Side-chain chemistry at the surface of a MerR-type helix-turn-helix domain

A binder for this site on an HTH merR-type domain-containing protein had to solve a problem of mixed chemistry. Exposed leucine, valine and methionine side chains offered nonpolar surface, but among them lay charged and polar groups that are costly to bury without a partner.

The target sequence was: MKIGELAARTGVSIRSLRYYEQQGLLTPVRNENGYREYSMLAEEQVRTIQLYLNLGLSTEQIAGFLHCVLKNKEAFCAEVFPIFRQKIAEIEAQIHQLNHIKMNLEERMQSILDERESEEAEECK

The starting design, an 83-residue minibinder, was: QTDRPRERFDAILERLLGAAPGISPRIRRKLVRIQRAFEDGRFDDVEEALRELLRIVRESPNGAWVYPRLFILAQVFDEIVRQ

Folding the sequences together gives this model.
Amino acid sequence: MKIGELAARTGVSIRSLRYYEQQGLLTPVRNENGYREYSMLAEEQVRTIQLYLNLGLSTEQIAGFLHCVLKNKEAFCAEVFPIFRQKIAEIEAQIHQLNHIKMNLEERMQSILDERESEEAEECK
Amino acid sequence: QTDRPRERFDAILERLLGAAPGISPRIRRKLVRIQRAFEDGRFDDVEEALRELLRIVRESPNGAWVYPRLFILAQVFDEIVRQ
Repeated sequence: MKIGELAARTGVSIRSLRYYEQQGLLTPVRNENGYREYSMLAEEQVRTIQLYLNLGLSTEQIAGFLHCVLKNKEAFCAEVFPIFRQKIAEIEAQIHQLNHIKMNLEERMQSILDERESEEAEECK
Repeated sequence: QTDRPRERFDAILERLLGAAPGISPRIRRKLVRIQRAFEDGRFDDVEEALRELLRIVRESPNGAWVYPRLFILAQVFDEIVRQ
């Protein structure tokens, strides 16, 4: 299939598909007319890339991860675990930051509510 | 270039079939079918079975070990077919 059909089937832009090719994640061949062609397996390969992107990995991390996949189990784990640990740590830091913002907003809301209750009590006197 | 893509395909497939726990009997049977079709030169059958297996394992929460290896197997297969 041509790159336009692959883009339509996967919902991925042609620019992104060419970037995956540059990263070694897709390997098209050129037909007799010099156009890029992709096998029927390419759609599933793009969906694999999308799976790991949705987990928060960059295309470079995906390429590095897949490069190591054929190593023995211990070497594979040794190369994969730091990537996943790094990503989890980044996510934990973001969660911590968002919680801090949430707590600050909750404190300001409570302060406003407390001030309103004081003012209403004064007005009823 | 990739002088030995058929040997790489066989090696990856053998590792999947000899893999540690977590491969369901259904996945194993599909891998054996792929191996046999490949040995017989029935490449259309290999492509169809790989497509189906990739889709099934992608949707499985327990496919994390198998799925990236299937991705590479598919790339090697495309390389073989395009030679």

All structures and outcomes came from computational prediction, and none was confirmed by experiment. Swaps were always made in the binder, and the contact partners named are target residues. Each trial was built on and compared with the best design so far, called the reference.

Trial 1 changed Leu54 to Arg in helix 3, where the leucine had rested against target Glu44. The swap was computed to be unfavorable, and no reliable pose emerged. Although arginine could in principle pair with glutamate, the position may have needed leucine's nonpolar fit more than a charge.

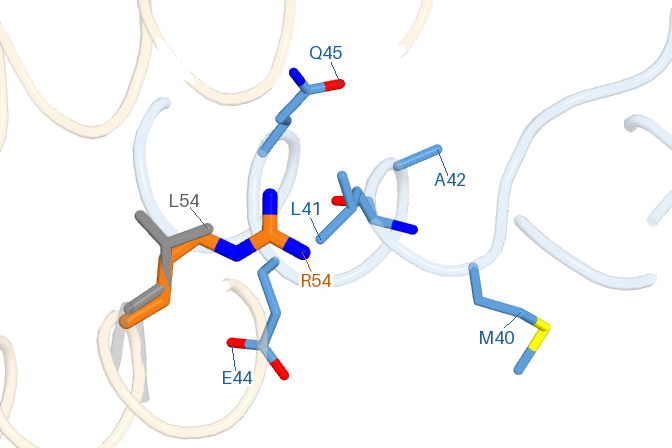
Leu54 to Arg overlaid on the earlier pose near target Leu41 and Glu44, with the old side chain gray, the new one orange and target residues blue. In every panel, a dashed line is a polar contact in that particular model; the text goes by what most predictions agree on, which may be fewer bonds.

Trial 2 combined Leu50 to Met, beside target Leu41, with Arg69 to Tyr in helix 4, where the arginine had touched Val69 and hydrogen-bonded to its backbone. Predicted binding was essentially unchanged, so the reference stayed. Both replacements kept those contacts, and tyrosine added a bond to the Lys73 backbone, suggesting that they largely did the same jobs.

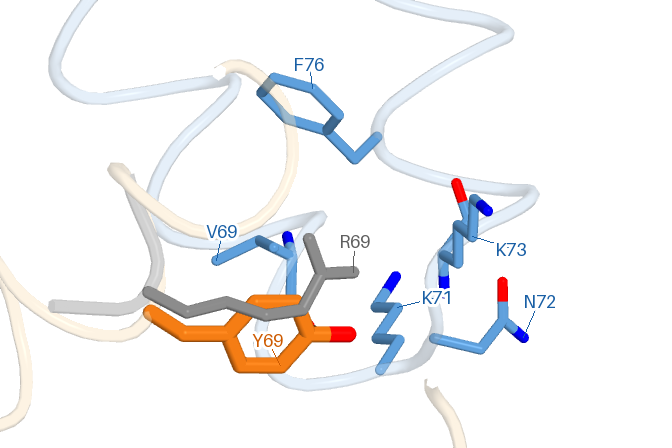
Arg69 to Tyr near target Val69, Asn72 and Lys73.

Trial 3 made the swaps Arg15 to Thr and Phe71 to Tyr. The arginine, in helix 1, had bonded to the Leu70 backbone, while the helix 4 ring lay among Gln45, Thr48, Ile49 and Leu66. The pair was computed to be neutral and was not kept. Threonine only grazed Lys73, and tyrosine traded the Ile49 contact for a bond to the Leu25 backbone, so gains and losses may have cancelled.

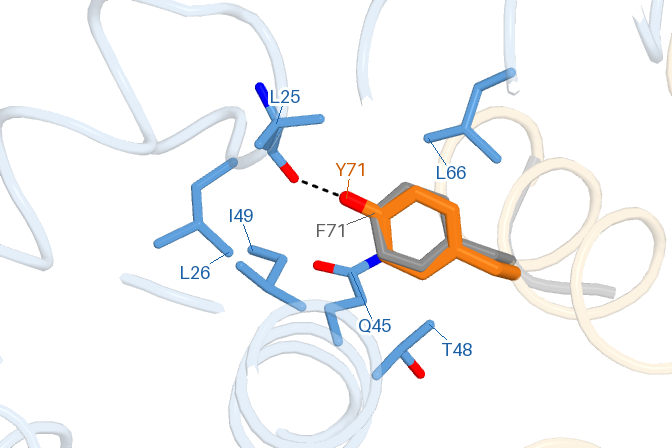
Phe71 to Tyr among target Leu25, Gln45, Thr48, Ile49 and Leu66.

In trial 4, the swaps were Trp65 to Phe, at a loop position without a stable contact, and Arg82 to Ser, next to target Val29. This variant outperformed the reference in silico and replaced it. Phenylalanine reached Leu55 and Phe84, and serine still touched Val29. Binder Ala64 now engaged Tyr52, while binder Tyr67 left Thr48 and Leu51. The smaller ring may have let the loop settle onto nonpolar surface, though neither swap was tested alone.

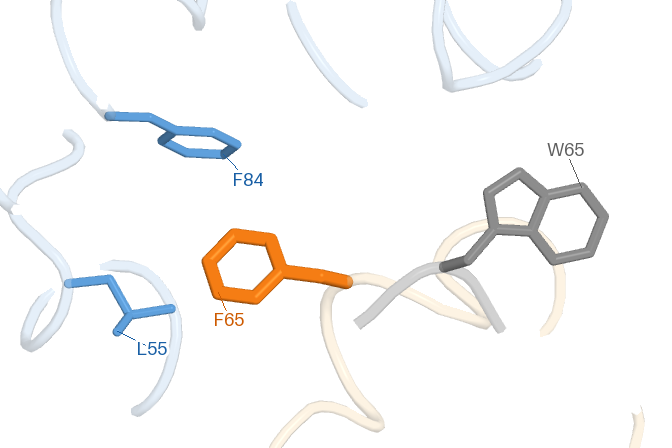
Trp65 to Phe with target Leu55 and Phe84.

Trial 5 introduced Arg55 to Leu, Arg58 to Asp, Phe65 to Asp and Arg69 to Lys. Arg55 had touched Glu44, Arg58 had formed a salt bridge with it close to target Arg47, Phe65 had met Leu55 and Phe84, and Arg69 had touched Val69. The variant was predicted to bind far worse and had no dependable pose. Removing positive charge near Glu44 and charging a nonpolar loop contact were both plausible causes.

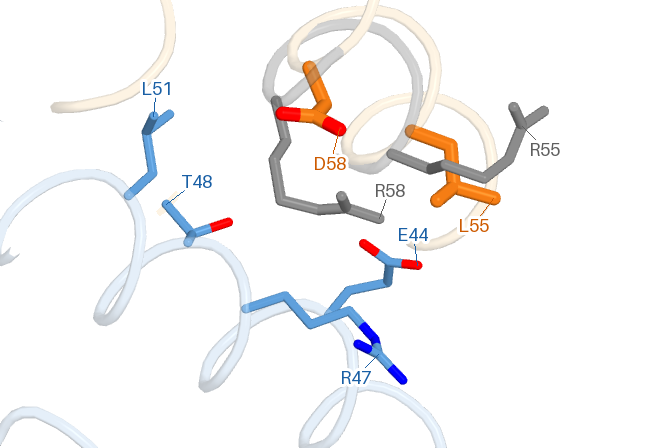
Arg58 to Asp and Arg55 to Leu overlaid on the earlier pose near target Glu44 and Arg47.

Trial 6 altered two binder residues lying against target Glu44, with Leu54 to Lys and Arg55 to Asn. The computed effect was strongly unfavorable, leaving the pose uncertain. This echoed the earlier cost of charge at position 54, although losing the neighboring arginine could also have mattered.

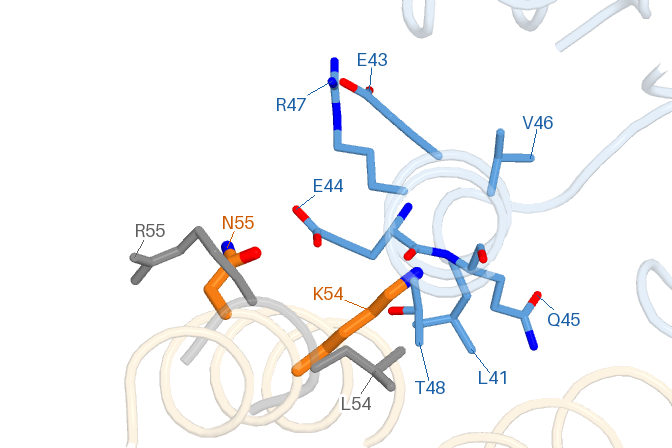
Leu54 to Lys and Arg55 to Asn overlaid on the earlier pose around target Glu44.

Trial 7 changed only Asp78 to Leu in helix 4, where the carboxylate had hydrogen-bonded to target Ser39. It underperformed by a wide margin in silico, with no credible pose. Leucine cannot make that bond and probably suited this polar edge poorly.

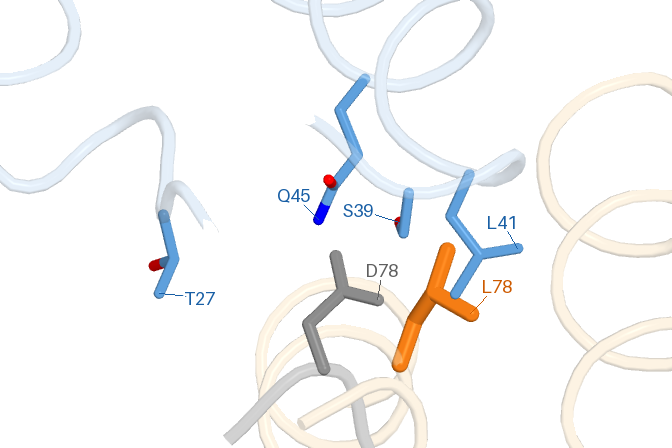
Asp78 to Leu overlaid on the earlier pose near target Thr27 and Ser39.

Trial 8 brought together Glu47 to Ile, Arg51 to Leu, Tyr67 to Asn and Ala74 to Gln. Glu47 had touched Leu41 and Arg51 had touched Met40, whereas Tyr67 lacked a steady partner and Ala74 just brushed Leu41 and Gln45. Predicted binding was much worse, and the binder could not be placed reliably. Crowding at position 74 was one possibility, but the cause could not be isolated.

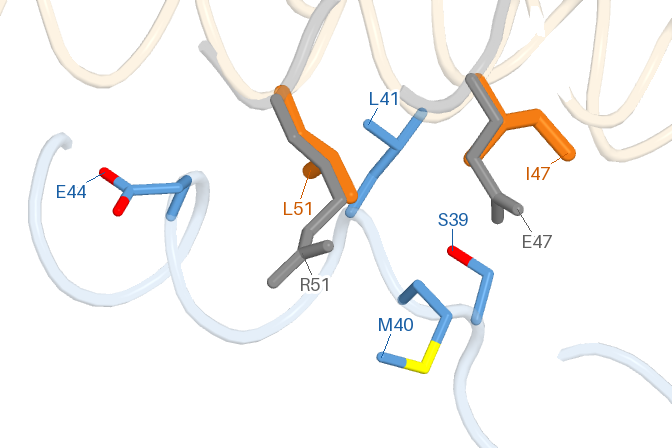
Arg51 to Leu and Glu47 to Ile overlaid on the earlier pose beside target Met40 and Leu41.

Trial 9 paired Phe65 to Leu, at the loop contact with Leu55 and Phe84, with Gln75 to Phe, where the helix 4 amide had bonded to the backbone of Gly24 and Leu25. The pair was computed to be highly unfavorable and gave no trustworthy pose. A bulky ring unable to replace those bonds may have been responsible, as may the altered loop.

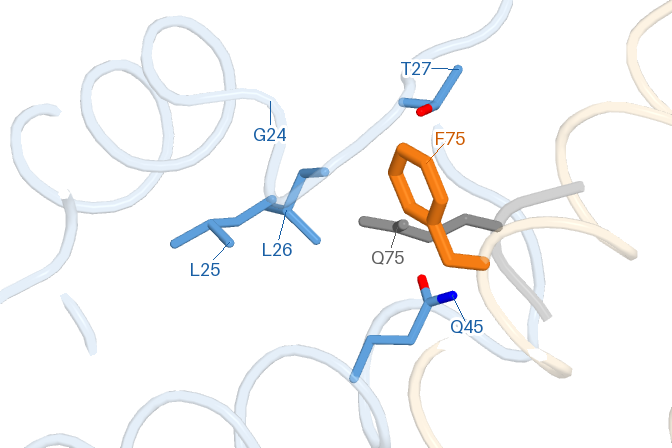
Gln75 to Phe near target Gly24, Leu25 and Gln45.

Trial 10 trimmed Tyr67 to Ala, removing a helix 4 ring that had no consistent contact in the reference. The prediction hardly moved, and the swap was set aside. Alanine skimmed Tyr52, and binder Phe65 lost touch with Leu55. The tyrosine had apparently been contributing little.

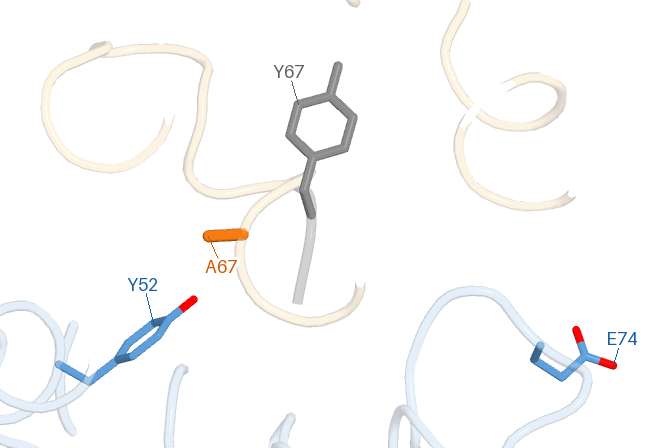
Tyr67 to Ala with target Tyr52 and Glu74.

Trial 11 changed Gln75 to Thr, at the position that bonded to the backbone of target Gly24 and Leu25. The variant was predicted to bind better and became the reference. Threonine bonded to Gln45 instead, and binder Ala74 settled against that same residue. A short polar side chain probably allowed helix 4 a closer fit.

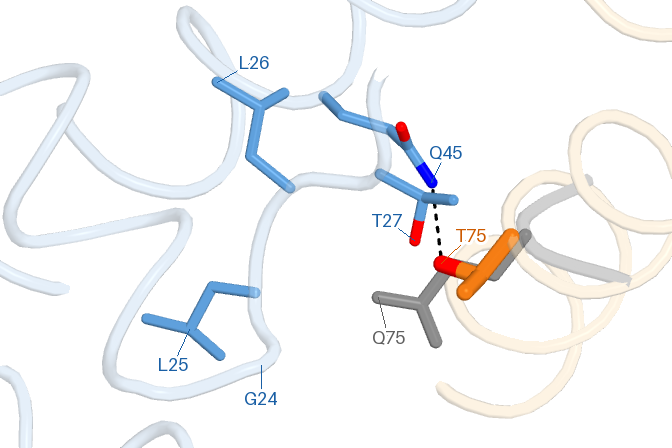
Gln75 to Thr near target Gly24, Leu25 and Gln45.

Trial 12 comprised Arg15 to Gly, Arg51 to Met, Ala64 to Glu and Phe71 to Val. Arg15 had contacted Asn72 and Lys73, Arg51 had touched Met40, Ala64 had engaged Tyr52, and Phe71 had lain among Leu25, Gln45, Thr48, Ile49 and Leu66. The variant underperformed severely in silico, without a well-defined pose. Valine may have underfilled that hollow, or glycine weakened helix 1, among other possibilities.

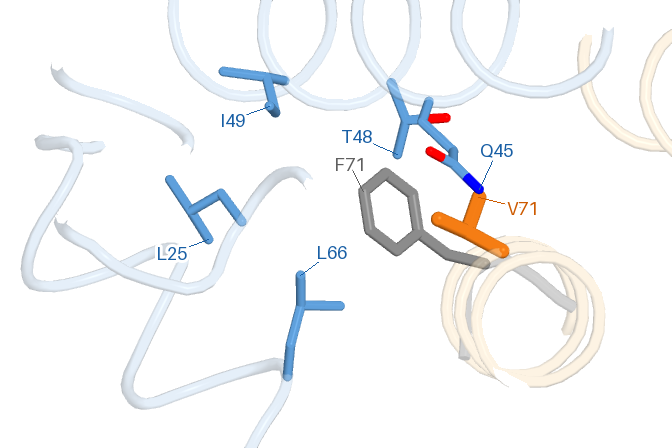
Phe71 to Val among target Leu25, Gln45, Thr48, Ile49 and Leu66.

Trial 13 combined Arg51 to Ile, beside target Met40, with Gly63 to Val, at a loop position with no regular partner. The result was computed to be unfavorable. Isoleucine spread across Met40, Leu41 and Glu44, and valine grazed Leu51, while binder Ala64 and Phe65 lost Tyr52. The contacts did not clearly explain the decline, though replacing a flexible glycine may have strained the loop.

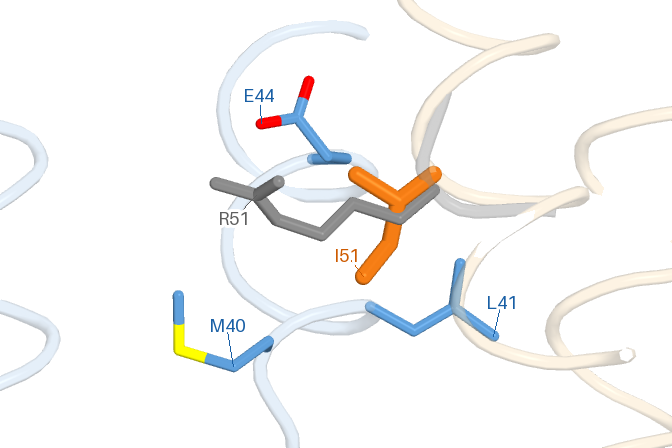
Arg51 to Ile with target Met40, Leu41 and Glu44.

Trial 14 tested Ile72 to Thr in helix 4, where the isoleucine had covered target Val69 and Leu70. Binding was predicted to be worse. Threonine retained only Leu70, and binder Ala74 lost its contact with Gln45. The smaller, more polar side chain probably covered this hydrophobic patch less well.

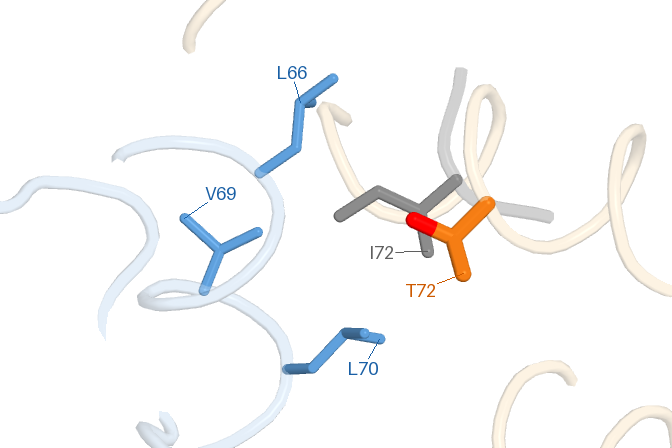
Ile72 to Thr with target Leu66, Val69 and Leu70.

Trial 15 made the swaps Arg15 to Lys, Arg51 to Trp, Arg69 to Tyr and Phe71 to Leu. The arginines had touched Lys73, Met40 and Val69, respectively, and Phe71 had filled the hollow by Thr48 and Leu66. The set was computed to be very unfavorable, and no convincing pose was found. Tryptophan may have been too bulky beside Met40, but no single swap could be blamed.

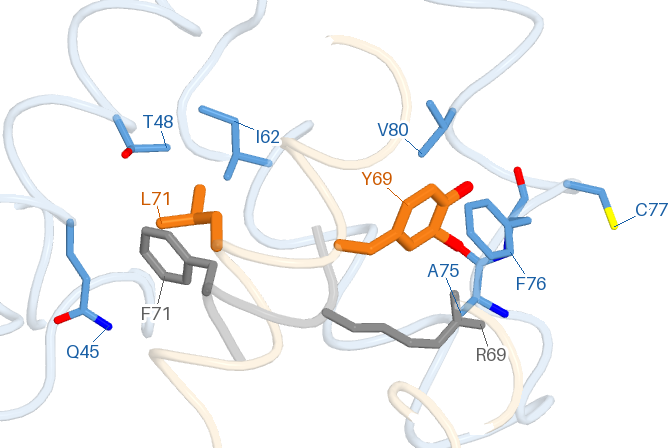
Phe71 to Leu and Arg69 to Tyr with target Gln45, Thr48 and Phe76.

Trial 16 introduced Arg15 to Glu, Arg51 to Ile, Tyr67 to Leu and Phe71 to Leu. The arginines had adjoined Lys73 and Met40, Tyr67 had no lasting contact, and Phe71 occupied its hollow. The combination outperformed the reference in silico and was carried forward. Glutamate lay against Lys73, isoleucine spanned Met40, Leu41 and Glu44, Leu67 reached Thr48 and Tyr52, and Leu71 kept Gln45, Thr48 and Leu66. Binder Arg55 gained a salt bridge to Glu44, and binder Arg58 gained hydrogen bonds to Thr48 and the Glu44 backbone. The aliphatic side chains may have seated both helices better together, since Ile51 and Leu71 had each appeared in variants that underperformed.

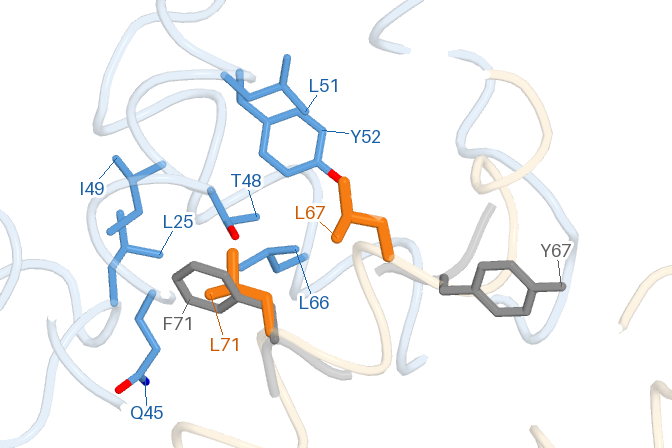
Phe71 to Leu and Tyr67 to Leu near target Gln45, Thr48, Tyr52 and Leu66.

Trial 17 applied Ile12 to Phe, Glu47 to Asp, Leu54 to Ala and Arg69 to Leu. Ile12 had touched Leu70, Glu47 had bonded to Ser39 beside Leu41, Leu54 had met Glu44, and Arg69 had touched Val69 and bonded to the Glu74 backbone. The variant was predicted to bind far worse, with no secure pose. Shortening side chains at positions 47 and 54 may have broken contacts, although the other swaps could have contributed.

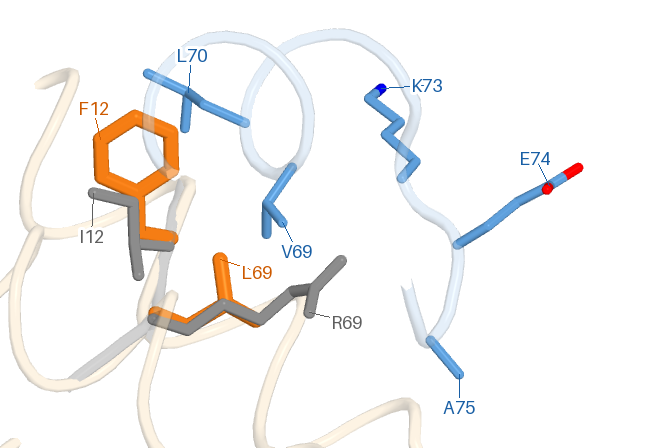
Arg69 to Leu and Ile12 to Phe overlaid on the earlier pose near target Val69, Leu70 and Glu74.

The best design overall was that of trial 16, which retained the swaps from trials 4 and 11. It had a confidently modelled interface and was predicted to bind far better than the start.

Its sequence was: QTDRPRERFDAILEELLGAAPGISPRIRRKLVRIQRAFEDGRFDDVEEALIELLRIVRESPNGAFVLPRLLILATVFDEIVSQ

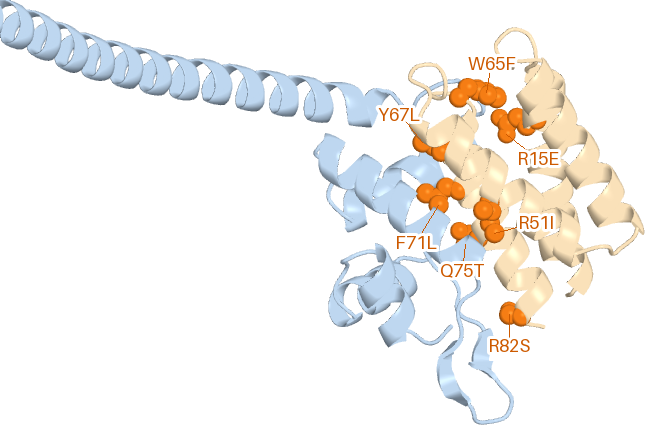
The final complex, with the target pale blue, the binder pale orange and side chains that differ from the start as orange spheres.

The predictions favored an interface carried by binder helices 3 and 4, with aliphatic contacts bordered by polar partners. On helix 3, Leu50, Ile51 and Leu54 covered target Met40, Leu41 and Glu44, while Arg55 and Arg58 paired with the Glu44 carboxylate. On helix 4, Leu67, Leu71 and Ile72 covered target Thr48, Tyr52, Leu66 and Leu70. Binder Phe65 appeared useful in the loop, though its partners shifted to target Glu74 and Ala75.

Single swaps gave the firmest guidance, favoring leucine over arginine at binder position 54, isoleucine over threonine at 72, threonine over glutamine at 75 and aspartate over leucine at 78. The predictions thus argued against charge at 54, a smaller polar residue at 72 and a hydrophobic one at 78. Less certainly, because the swaps came in groups, they also argued against bulky rings at 51 or 75 and against removing the arginines that faced target Glu44.